Designing an antibody against a Nosema bombycis small nuclear ribonucleoprotein

A phenylalanine sits on a loop of a small nuclear ribonucleoprotein from Nosema bombycis, offering an aromatic ring for a binder to lean on. An antibody Fv aimed at this site went through a series of mutants, each made from the current lead and compared with it. All structures and binding outcomes were computed, not measured.

Target sequence: MKLSDIPNVENFLDKKVKIEITGGTVFIGTLKGYDGFVNVVLQNVTKPLYTDSQVVIKGKEIKSLDLIE

Starting antibody: VH: QVQLKQSGPGLVQPGGSLSITCTVSGFSLSNHNVHWVRQSPGKGLEWLGVIWFFGSSDYNTPFTSRLSINKDNSKSQVFFKMNSLQSNDTAIYYCARLGSPKTRYLLYWGQGTLVTVSA VL: DIQMTQSPVILSVSPGERVSFSCRASQSVSNYLHWYQQRTNGSPRLLIKYATTLESGIPSRFSGSGSGTDFTLSINSVESEDIADYYCQQSEEPPFTFGAGTKLELK

Modelled complex:
């Protein structure tokens, strides 16, 4: 995923987002940081179940990133 | 003002290890990635890897078995270590930073560290 | 890996002439293409970011054009201080890759 694919991502900081990655896994958590390659840090991850409360997701693996808050 | 300052030049014997410290000022390592690039006569400019703002590192494939990049955010230092050097590892090694966290171009460069692997 | 091909290897021009540097990517890099100048004993210096955008502090005689796979750096009137090597670099995807460079010489 490119940063140009989500032009409003700055407005998603500290909000709940849904991220689908390659392979179909879906993450739900609070967006705490990102960079120009769409590497992201999520906190308070509630999905998938039994996942660490903080997760780093590489931008190359991201298929979609959506605000759900 | 953004600066990246590298530790001085090195002479390494074949099979030896290289350690370079990149000390940064004017920005926080918790908010910025730091890239490493070398320049050699044989391969020119070559991207080696990156340490991400969140603390993980990625390496260019030829270097994954012998390159380690770490940092200490509180000391504003990035540590570059490469093992098993050979003569074709003779190069100038640079640390570099993007223009901002969200950009993709290398704007700020260290002064370079000449590393010579003696025959 | 995305290969970056620069041509020619050497450009030899007179002061005041227009010169163009070519860079071609083995696959599309969109606009994630950057141009650097490197003088003798210097670190790389960013000239053009995102194919066409002039970096702050760079003289307006430098310009960049192209997108996708074919890119050009131009100097509309070469000055003696422009003697250097010039590199393109893609940042579409890791590993980020550089061209082999073009050396600019003055006659």
């Amino acid at each position: 995923m490119k940063l140009s694919d989500i032009p409003n991502v700055e407005n998603f900081l500290d909000k709940k987002v849904k991220i689908e990655i390659t392979g179909g896994t879906v993450f739900i958590g609070t967006l705490k940081g990102y960079d120009g390659f769409v590497n992201v840090v999520l906190q308070n991850v509630t999905k998938p179940l039994y996942t660490d409360s903080q997760v780093v997701i590489k931008g190359k693996e991201i298929k979609s990133l959506d605000l759900i808050e | 003002q953004v600066q990246l300052k590298q530790s001085g030049p090195g002479l390494v014997q074949p099979g030896g290890s290289l350690s370079i410290t990149c000390t940064v000022s004017g920005f926080s390592l918790s908010n910025h990635n730091v890239h490493w690039v070398r320049q050699s006569p044989g391969k020119g400019l070559e991207w080696l890897g990156v340490i991400w703002f969140f603390g993980s590192s990625d390496y260019n494939t030829p270097f994954t078995s012998r390159l380690s990049i770490n940092k200490d955010n509180s000391k504003s230092q990035v540590f570059f270590k490469m093992n098993s050097l050979q003569s074709n590892d003779t190069a100038i090694y640079y640390c570099a930073r993007l223009g901002s966290p969200k950009t993709r171009y290398l704007l700020y460069w260290g002064q370079g560290t000449l590393v010579t692997v003696s025959a | 890996d995305i290969q970056m091909t620069q041509s020619p290897v050497i450009l030899s021009v007179s002061p005041g002439e227009r010169v163009s540097f070519s860079c071609r990517a083995s696959q599309s890099v969109s606009n994630y293409l950057h141009w650097y100048q490197q003088r003798t004993n210097g670190s790389p210096r960013l000239l053009i970011k995102y194919a066409t955008t002039l970096e702050s502090g760079i003289p307006s005689r430098f310009s960049g054009s192209g997108s996708g796979t074919d890119f050009t750096l131009s100097i509309n009137s070469v000055e003696s201080e422009d003697i250097a090597d010039y590199y393109c670099q893609q940042s579409e995807e890791p590993p980020f890759t550089f061209g082999a460079g073009t050396k600019l010489e003055l006659k």

HC and LC mark the antibody's heavy and light chains, each numbered sequentially, and residues without a chain label belong to the target. At the start, HC Trp52, HC Arg104 and LC Phe96 surrounded Phe37. HC Phe53 and HC Phe54 covered the neighboring strands, and salt bridges reached Lys2, Glu10 and Lys58.

With HC phenylalanine 54 to valine, the antibody was expected to bind less tightly. This CDR-H2 ring had rested on Asn39, Val41 and Val56, and the mutant could not be placed reliably. Valine is hydrophobic too, but was probably too short to span that surface.

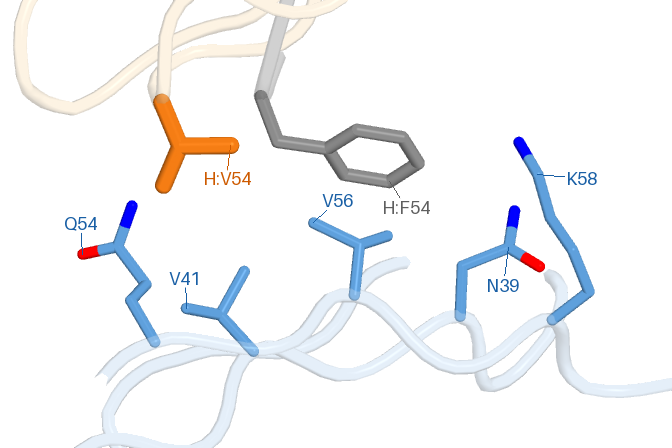
HC phenylalanine 54 to valine near Asn39, Val41 and Val56, with the old side chain gray, the new one orange and target residues blue. Throughout, dashed lines are the polar contacts of just the one model drawn; the text follows the consensus of the predictions, so the two can differ.

The mutant combining HC phenylalanine 53 to tyrosine with LC serine 91 to aspartate looked like a worse binder in the model. HC Phe53 had lain across Gly33, Tyr34, Asp35 and Val41, while LC Ser91 grazed Phe37. The new contacts were uncertain, but either mutation could have pushed a polar group into a place shielded from water.

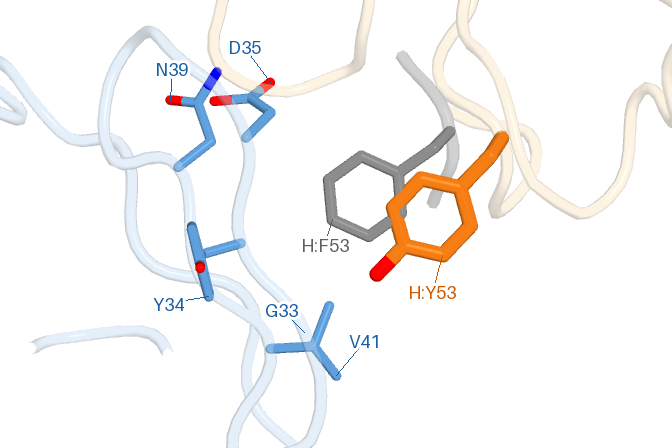
HC phenylalanine 53 to tyrosine, overlaid on the earlier pose, near Gly33, Tyr34 and Val41.

When LC tyrosine 32 to histidine and LC glutamate 92 to arginine were made together, predicted binding went down. The original residues had held Lys2 through packing and a salt bridge, respectively. No clear arrangement emerged, though arginine would be expected to repel that lysine.

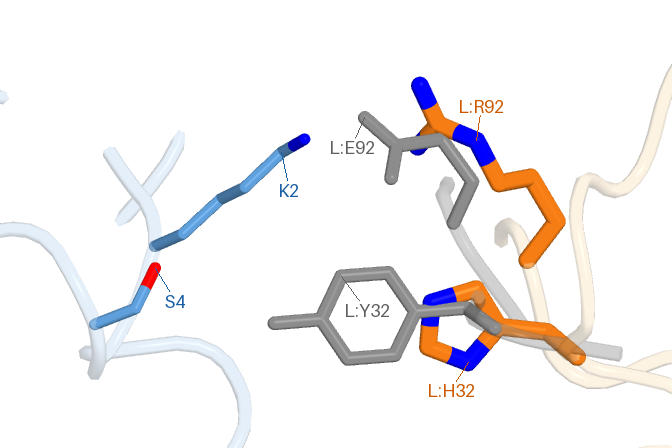
LC tyrosine 32 to histidine and LC glutamate 92 to arginine beside Lys2 and Ser4.

With LC threonine 52 to serine and LC glutamate 92 to aspartate, the antibody was expected to bind about as tightly, so the lead stayed. LC position 52 made no lasting contact either way, and the shorter acid still formed the salt bridge to Lys2.

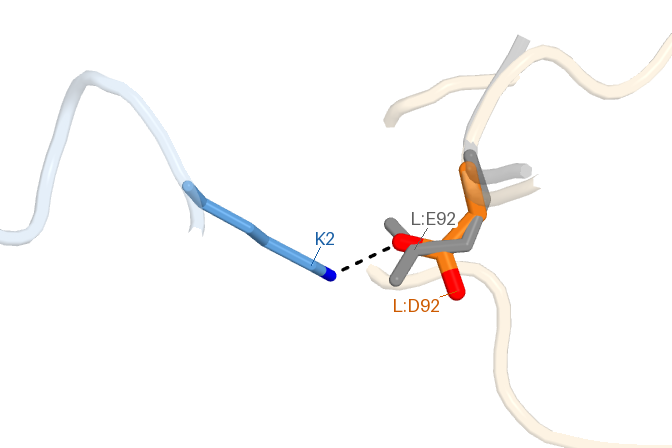
LC glutamate 92 to aspartate beside Lys2.

The mutant carrying HC phenylalanine 53 to leucine and LC phenylalanine 96 to asparagine was predicted to be a worse binder. It gave up one ring on the strand around Tyr34 and another against Phe37. Its placement was unresolved, but lost hydrophobic packing was a plausible cause.

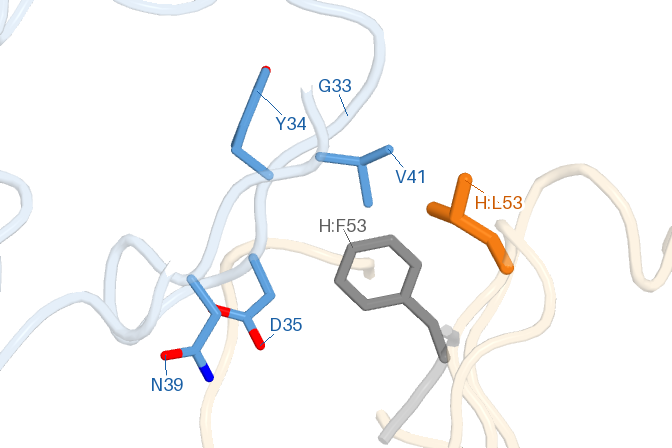
HC phenylalanine 53 to leucine near Gly33, Tyr34 and Val41.

After HC tryptophan 52 to tyrosine and LC glutamate 92 to aspartate, predicted binding went up, and this mutant became the current lead. The tryptophan had pressed against Asp35, Phe37 and Asn39, whereas tyrosine only brushed Asp35, Asn39 and Lys58. LC Asp92 kept the bridge to Lys2. Its earlier appearance in a neutral mutant suggested that the tyrosine mattered more, although the lighter contacts did not explain the gain.

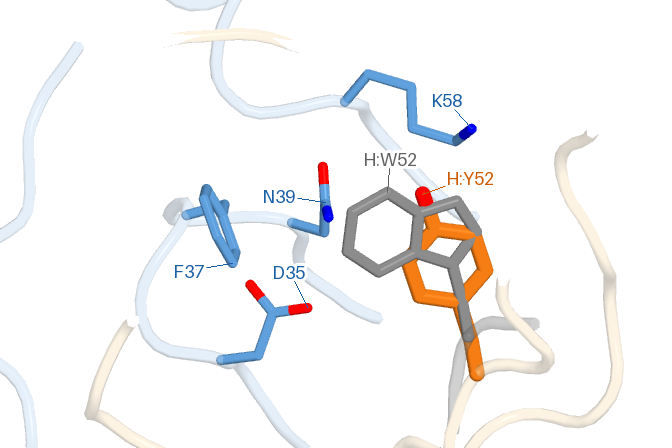
HC tryptophan 52 to tyrosine among Asp35, Phe37, Asn39 and Lys58.

With HC arginine 104 to proline, the antibody was expected to bind far less tightly. This CDR-H3 arginine had hydrogen bonded to the backbone of Gly36 and leaned on Phe37. Proline cannot donate a hydrogen bond and constrains a loop, which may be why no dependable complex emerged.

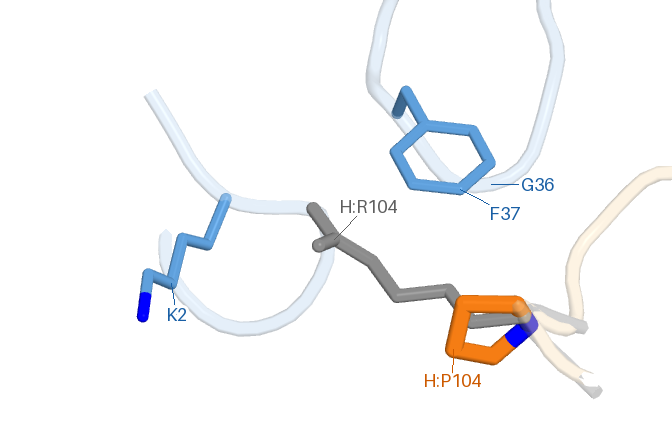
HC arginine 104 to proline, overlaid on the earlier pose, near Lys2, Gly36 and Phe37.

The mutant pairing HC phenylalanine 53 to glycine with LC serine 91 to aspartate looked far worse in the model, with no settled position. Glycine removed the side chain covering Gly33, Tyr34 and Val41, and aspartate again risked placing a charge beside Phe37.

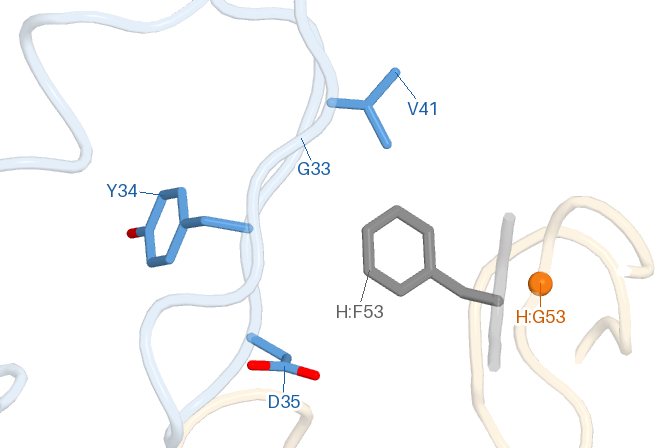
HC phenylalanine 53 to glycine, overlaid on the earlier pose, near Gly33, Tyr34 and Val41.

When LC phenylalanine 96 to lysine was made alone, predicted binding fell sharply. The CDR-L3 ring had sat against Phe37. Where the lysine went was unclear, but a flexible, charged side chain was probably a poor substitute for ring-to-ring packing.

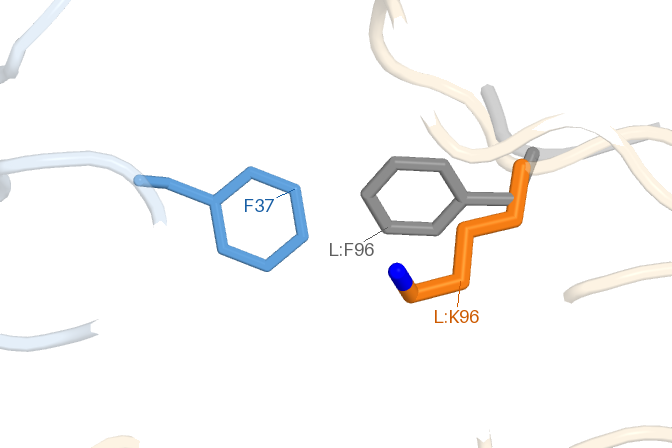
LC phenylalanine 96 to lysine, overlaid on the earlier pose, beside Phe37.

With LC tyrosine 32 to tryptophan and LC phenylalanine 96 to tryptophan, the antibody was expected to bind much less tightly. The old rings had touched Lys2 and Phe37, respectively. The larger ones may have crowded the interface, though the model was too uncertain to show it.

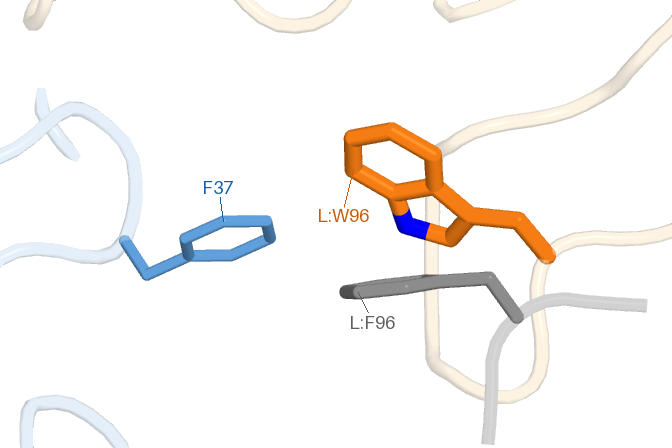
LC phenylalanine 96 to tryptophan beside Phe37.

A mutant combining HC asparagine 33 to lysine, HC phenylalanine 54 to leucine, HC lysine 102 to tryptophan and LC tyrosine 32 to valine was predicted to be a far worse binder. It put at risk a hydrogen bond to Asp35, packing around Val41, a salt bridge to Glu10 and packing against Lys2. The new geometry was unreliable, and no single mutation could be blamed.

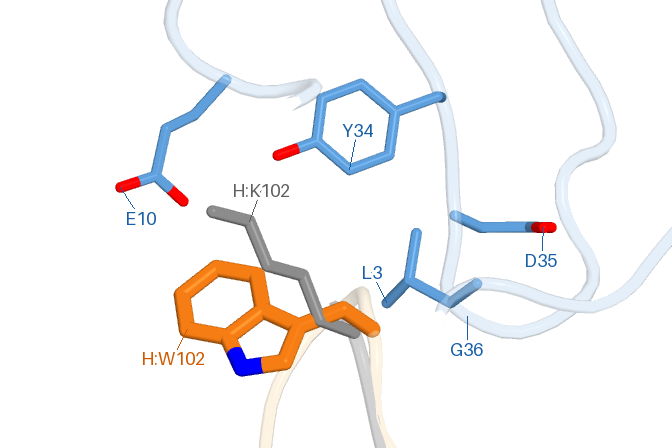
HC lysine 102 to tryptophan, overlaid on the earlier pose, near Leu3, Glu10 and Tyr34.

After HC arginine 104 to tyrosine, predicted binding rose sharply, and the mutation joined the lead. Tyrosine kept the hydrogen bond to the Gly36 backbone and the contact with Phe37. It also packed against Lys2 and Gly36 and hydrogen bonded to the backbone of Leu3. Elsewhere, HC Lys102 reached Leu3, LC Asp92 gained a backbone hydrogen bond to Lys2, and LC Pro94 met Phe37. A rigid ring with a polar tip seemed well suited to engaging the target's loop and its N-terminal segment together.

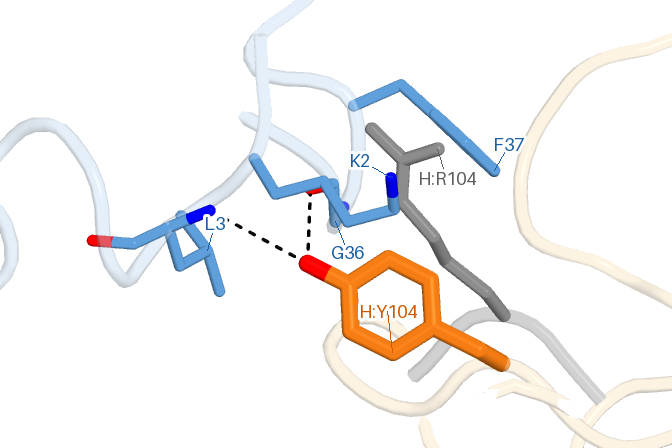
HC arginine 104 to tyrosine among Lys2, Leu3, Gly36 and Phe37.

With HC lysine 102 to tyrosine, the antibody was expected to bind more tightly, and this too was carried forward. By then the lysine no longer bridged to Glu10 and simply lay against Leu3 and Tyr34. Tyrosine kept those partners, probably offering them a broader nonpolar face without an unpaired charge.

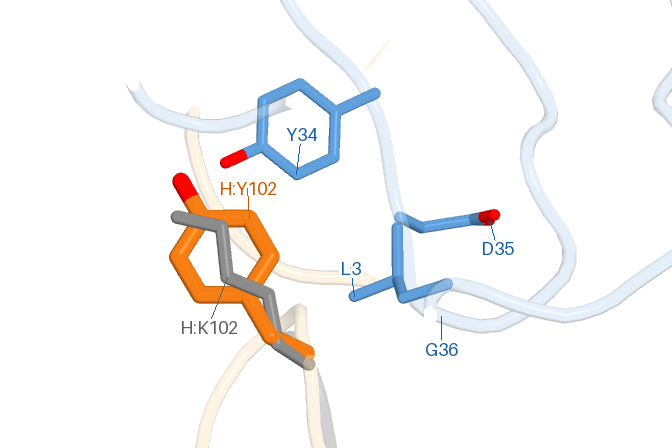
HC lysine 102 to tyrosine near Leu3 and Tyr34.

The mutant with HC phenylalanine 54 to tryptophan and HC tyrosine 104 to valine looked far worse in the model, which found no convincing fit. Valine lacked the reach and hydroxyl of HC Tyr104, while tryptophan may have been too bulky against Asn39, Val41, Val56 and Lys58.

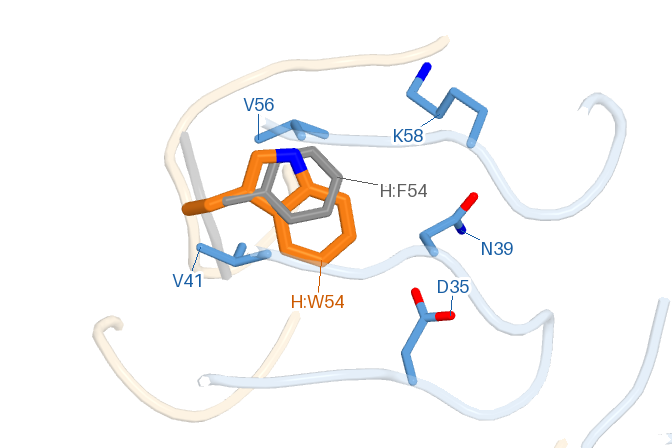
HC phenylalanine 54 to tryptophan, overlaid on the earlier pose, near Asn39, Val41, Val56 and Lys58.

When HC asparagine 31 to glycine, HC threonine 103 to serine, LC threonine 52 to serine and LC proline 94 to valine were made together, predicted binding went up, and all four entered the lead. The first three positions had no stable target contact before or after, and valine lost the proline's contact with Phe37. The contacts did not account for this improvement.

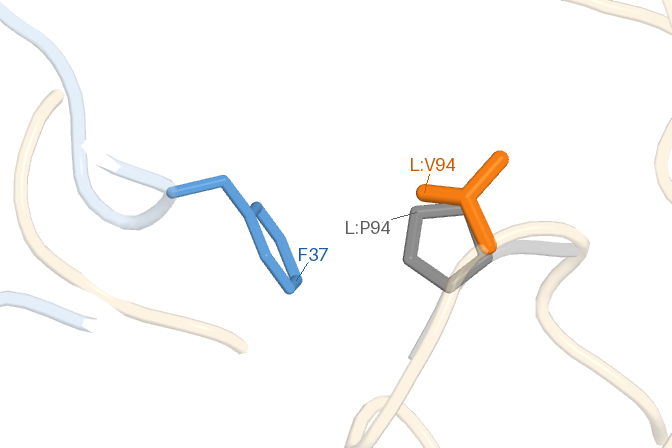
LC proline 94 to valine near Phe37.

With HC phenylalanine 53 to threonine and LC phenylalanine 96 to valine, the antibody was expected to bind far less tightly. Its position was uncertain, but short, branched side chains presumably could not replace the rings lying against Tyr34 and Phe37.

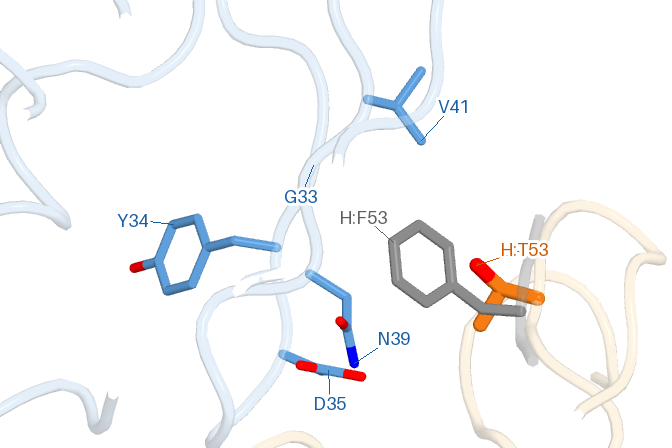
HC phenylalanine 53 to threonine, overlaid on the earlier pose, near Gly33, Tyr34 and Val41.

The mutant carrying HC aspartate 58 to glutamate, HC tyrosine 102 to tryptophan, LC aspartate 92 to alanine and LC phenylalanine 96 to isoleucine was predicted to be a far worse binder. The HC mutations lengthened the acid paired with Lys58 and enlarged the ring on Leu3, Tyr34 and Asp35. The LC mutations removed the charge facing Lys2 and the ring facing Phe37. No trustworthy structure emerged, and their effects could not be separated.

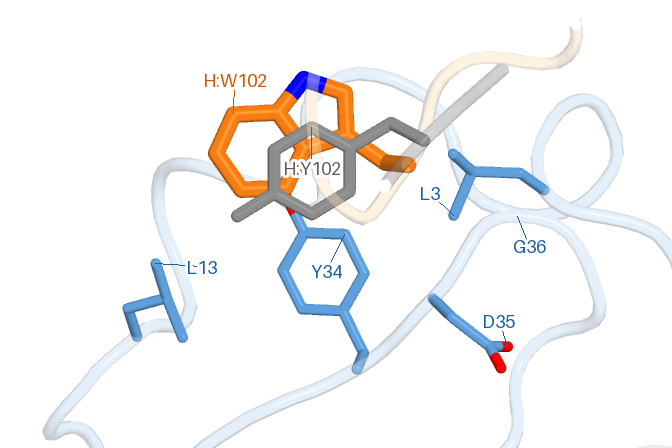
HC tyrosine 102 to tryptophan near Leu3, Tyr34 and Asp35.

After LC aspartate 92 to asparagine and LC phenylalanine 96 to tryptophan, predicted binding went down. Asparagine kept the backbone hydrogen bond to Lys2 but traded the salt bridge for an ordinary hydrogen bond. Tryptophan still met Phe37, as HC His35, HC Tyr52 and LC Val94 now did, while HC Tyr104 lost that contact. Either the missing charge or the rearranged packing could have outweighed the added contacts.

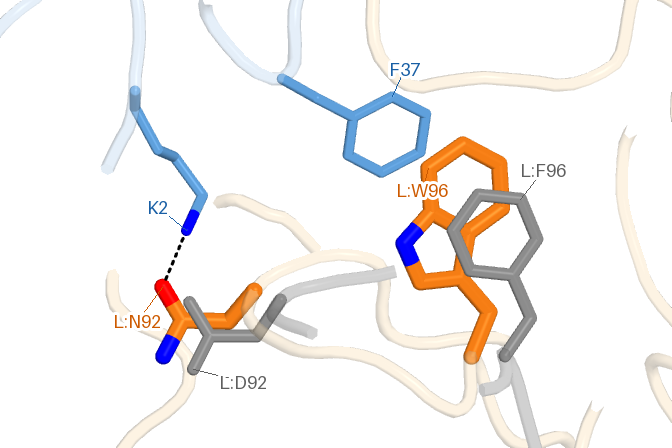
LC aspartate 92 to asparagine and LC phenylalanine 96 to tryptophan beside Lys2 and Phe37.

The best design overall was predicted to bind far better than the start, with a confidently modeled interface. Its new residues were HC Gly31, HC Tyr52, HC Tyr102, HC Ser103, HC Tyr104, LC Ser52, LC Asp92 and LC Val94.

Final antibody: VH: QVQLKQSGPGLVQPGGSLSITCTVSGFSLSGHNVHWVRQSPGKGLEWLGVIYFFGSSDYNTPFTSRLSINKDNSKSQVFFKMNSLQSNDTAIYYCARLGSPYSYYLLYWGQGTLVTVSA VL: DIQMTQSPVILSVSPGERVSFSCRASQSVSNYLHWYQQRTNGSPRLLIKYASTLESGIPSRFSGSGSGTDFTLSINSVESEDIADYYCQQSDEVPFTFGAGTKLELK

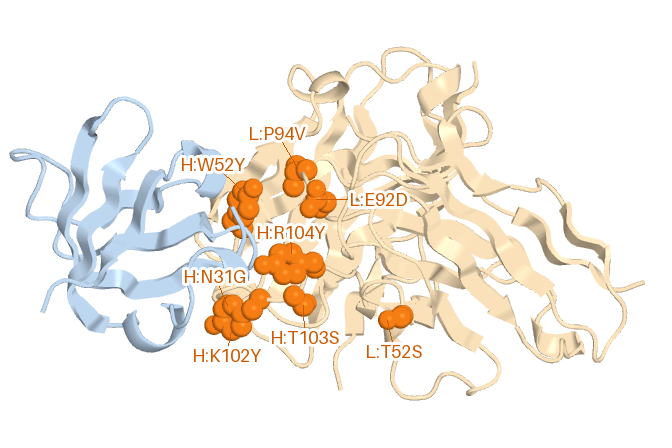
The whole final complex, with the target pale blue, the antibody pale orange and side chains that differ from the start as orange spheres.

For this target, the predictions favored an interface built on medium-sized aromatic rings. The clearest gain came from HC Tyr104, which combined packing against Phe37 with hydrogen bonds to the Leu3 and Gly36 backbones. Tyrosine also suited HC position 102, over Leu3 and Tyr34. Phenylalanine was preferred at LC position 96 against Phe37 and at HC positions 53 and 54 on the strands, although HC Phe53 was never changed alone.

Around those rings, the favored design kept acids opposite the target's lysines, with LC Asp92 at Lys2 and HC Asp58 at Lys58. It also retained LC Tyr32 against Lys2 and hydrogen bonds linking HC Asn33 to Asp35 and the HC Pro101 backbone to Gly36. The predictions argued against shrinking the key phenylalanines, adding charge beside Phe37 or facing Lys2 with a positive residue. Extra bulk was no shortcut either, since every mutant that introduced tryptophan, always alongside other mutations, was predicted to bind worse.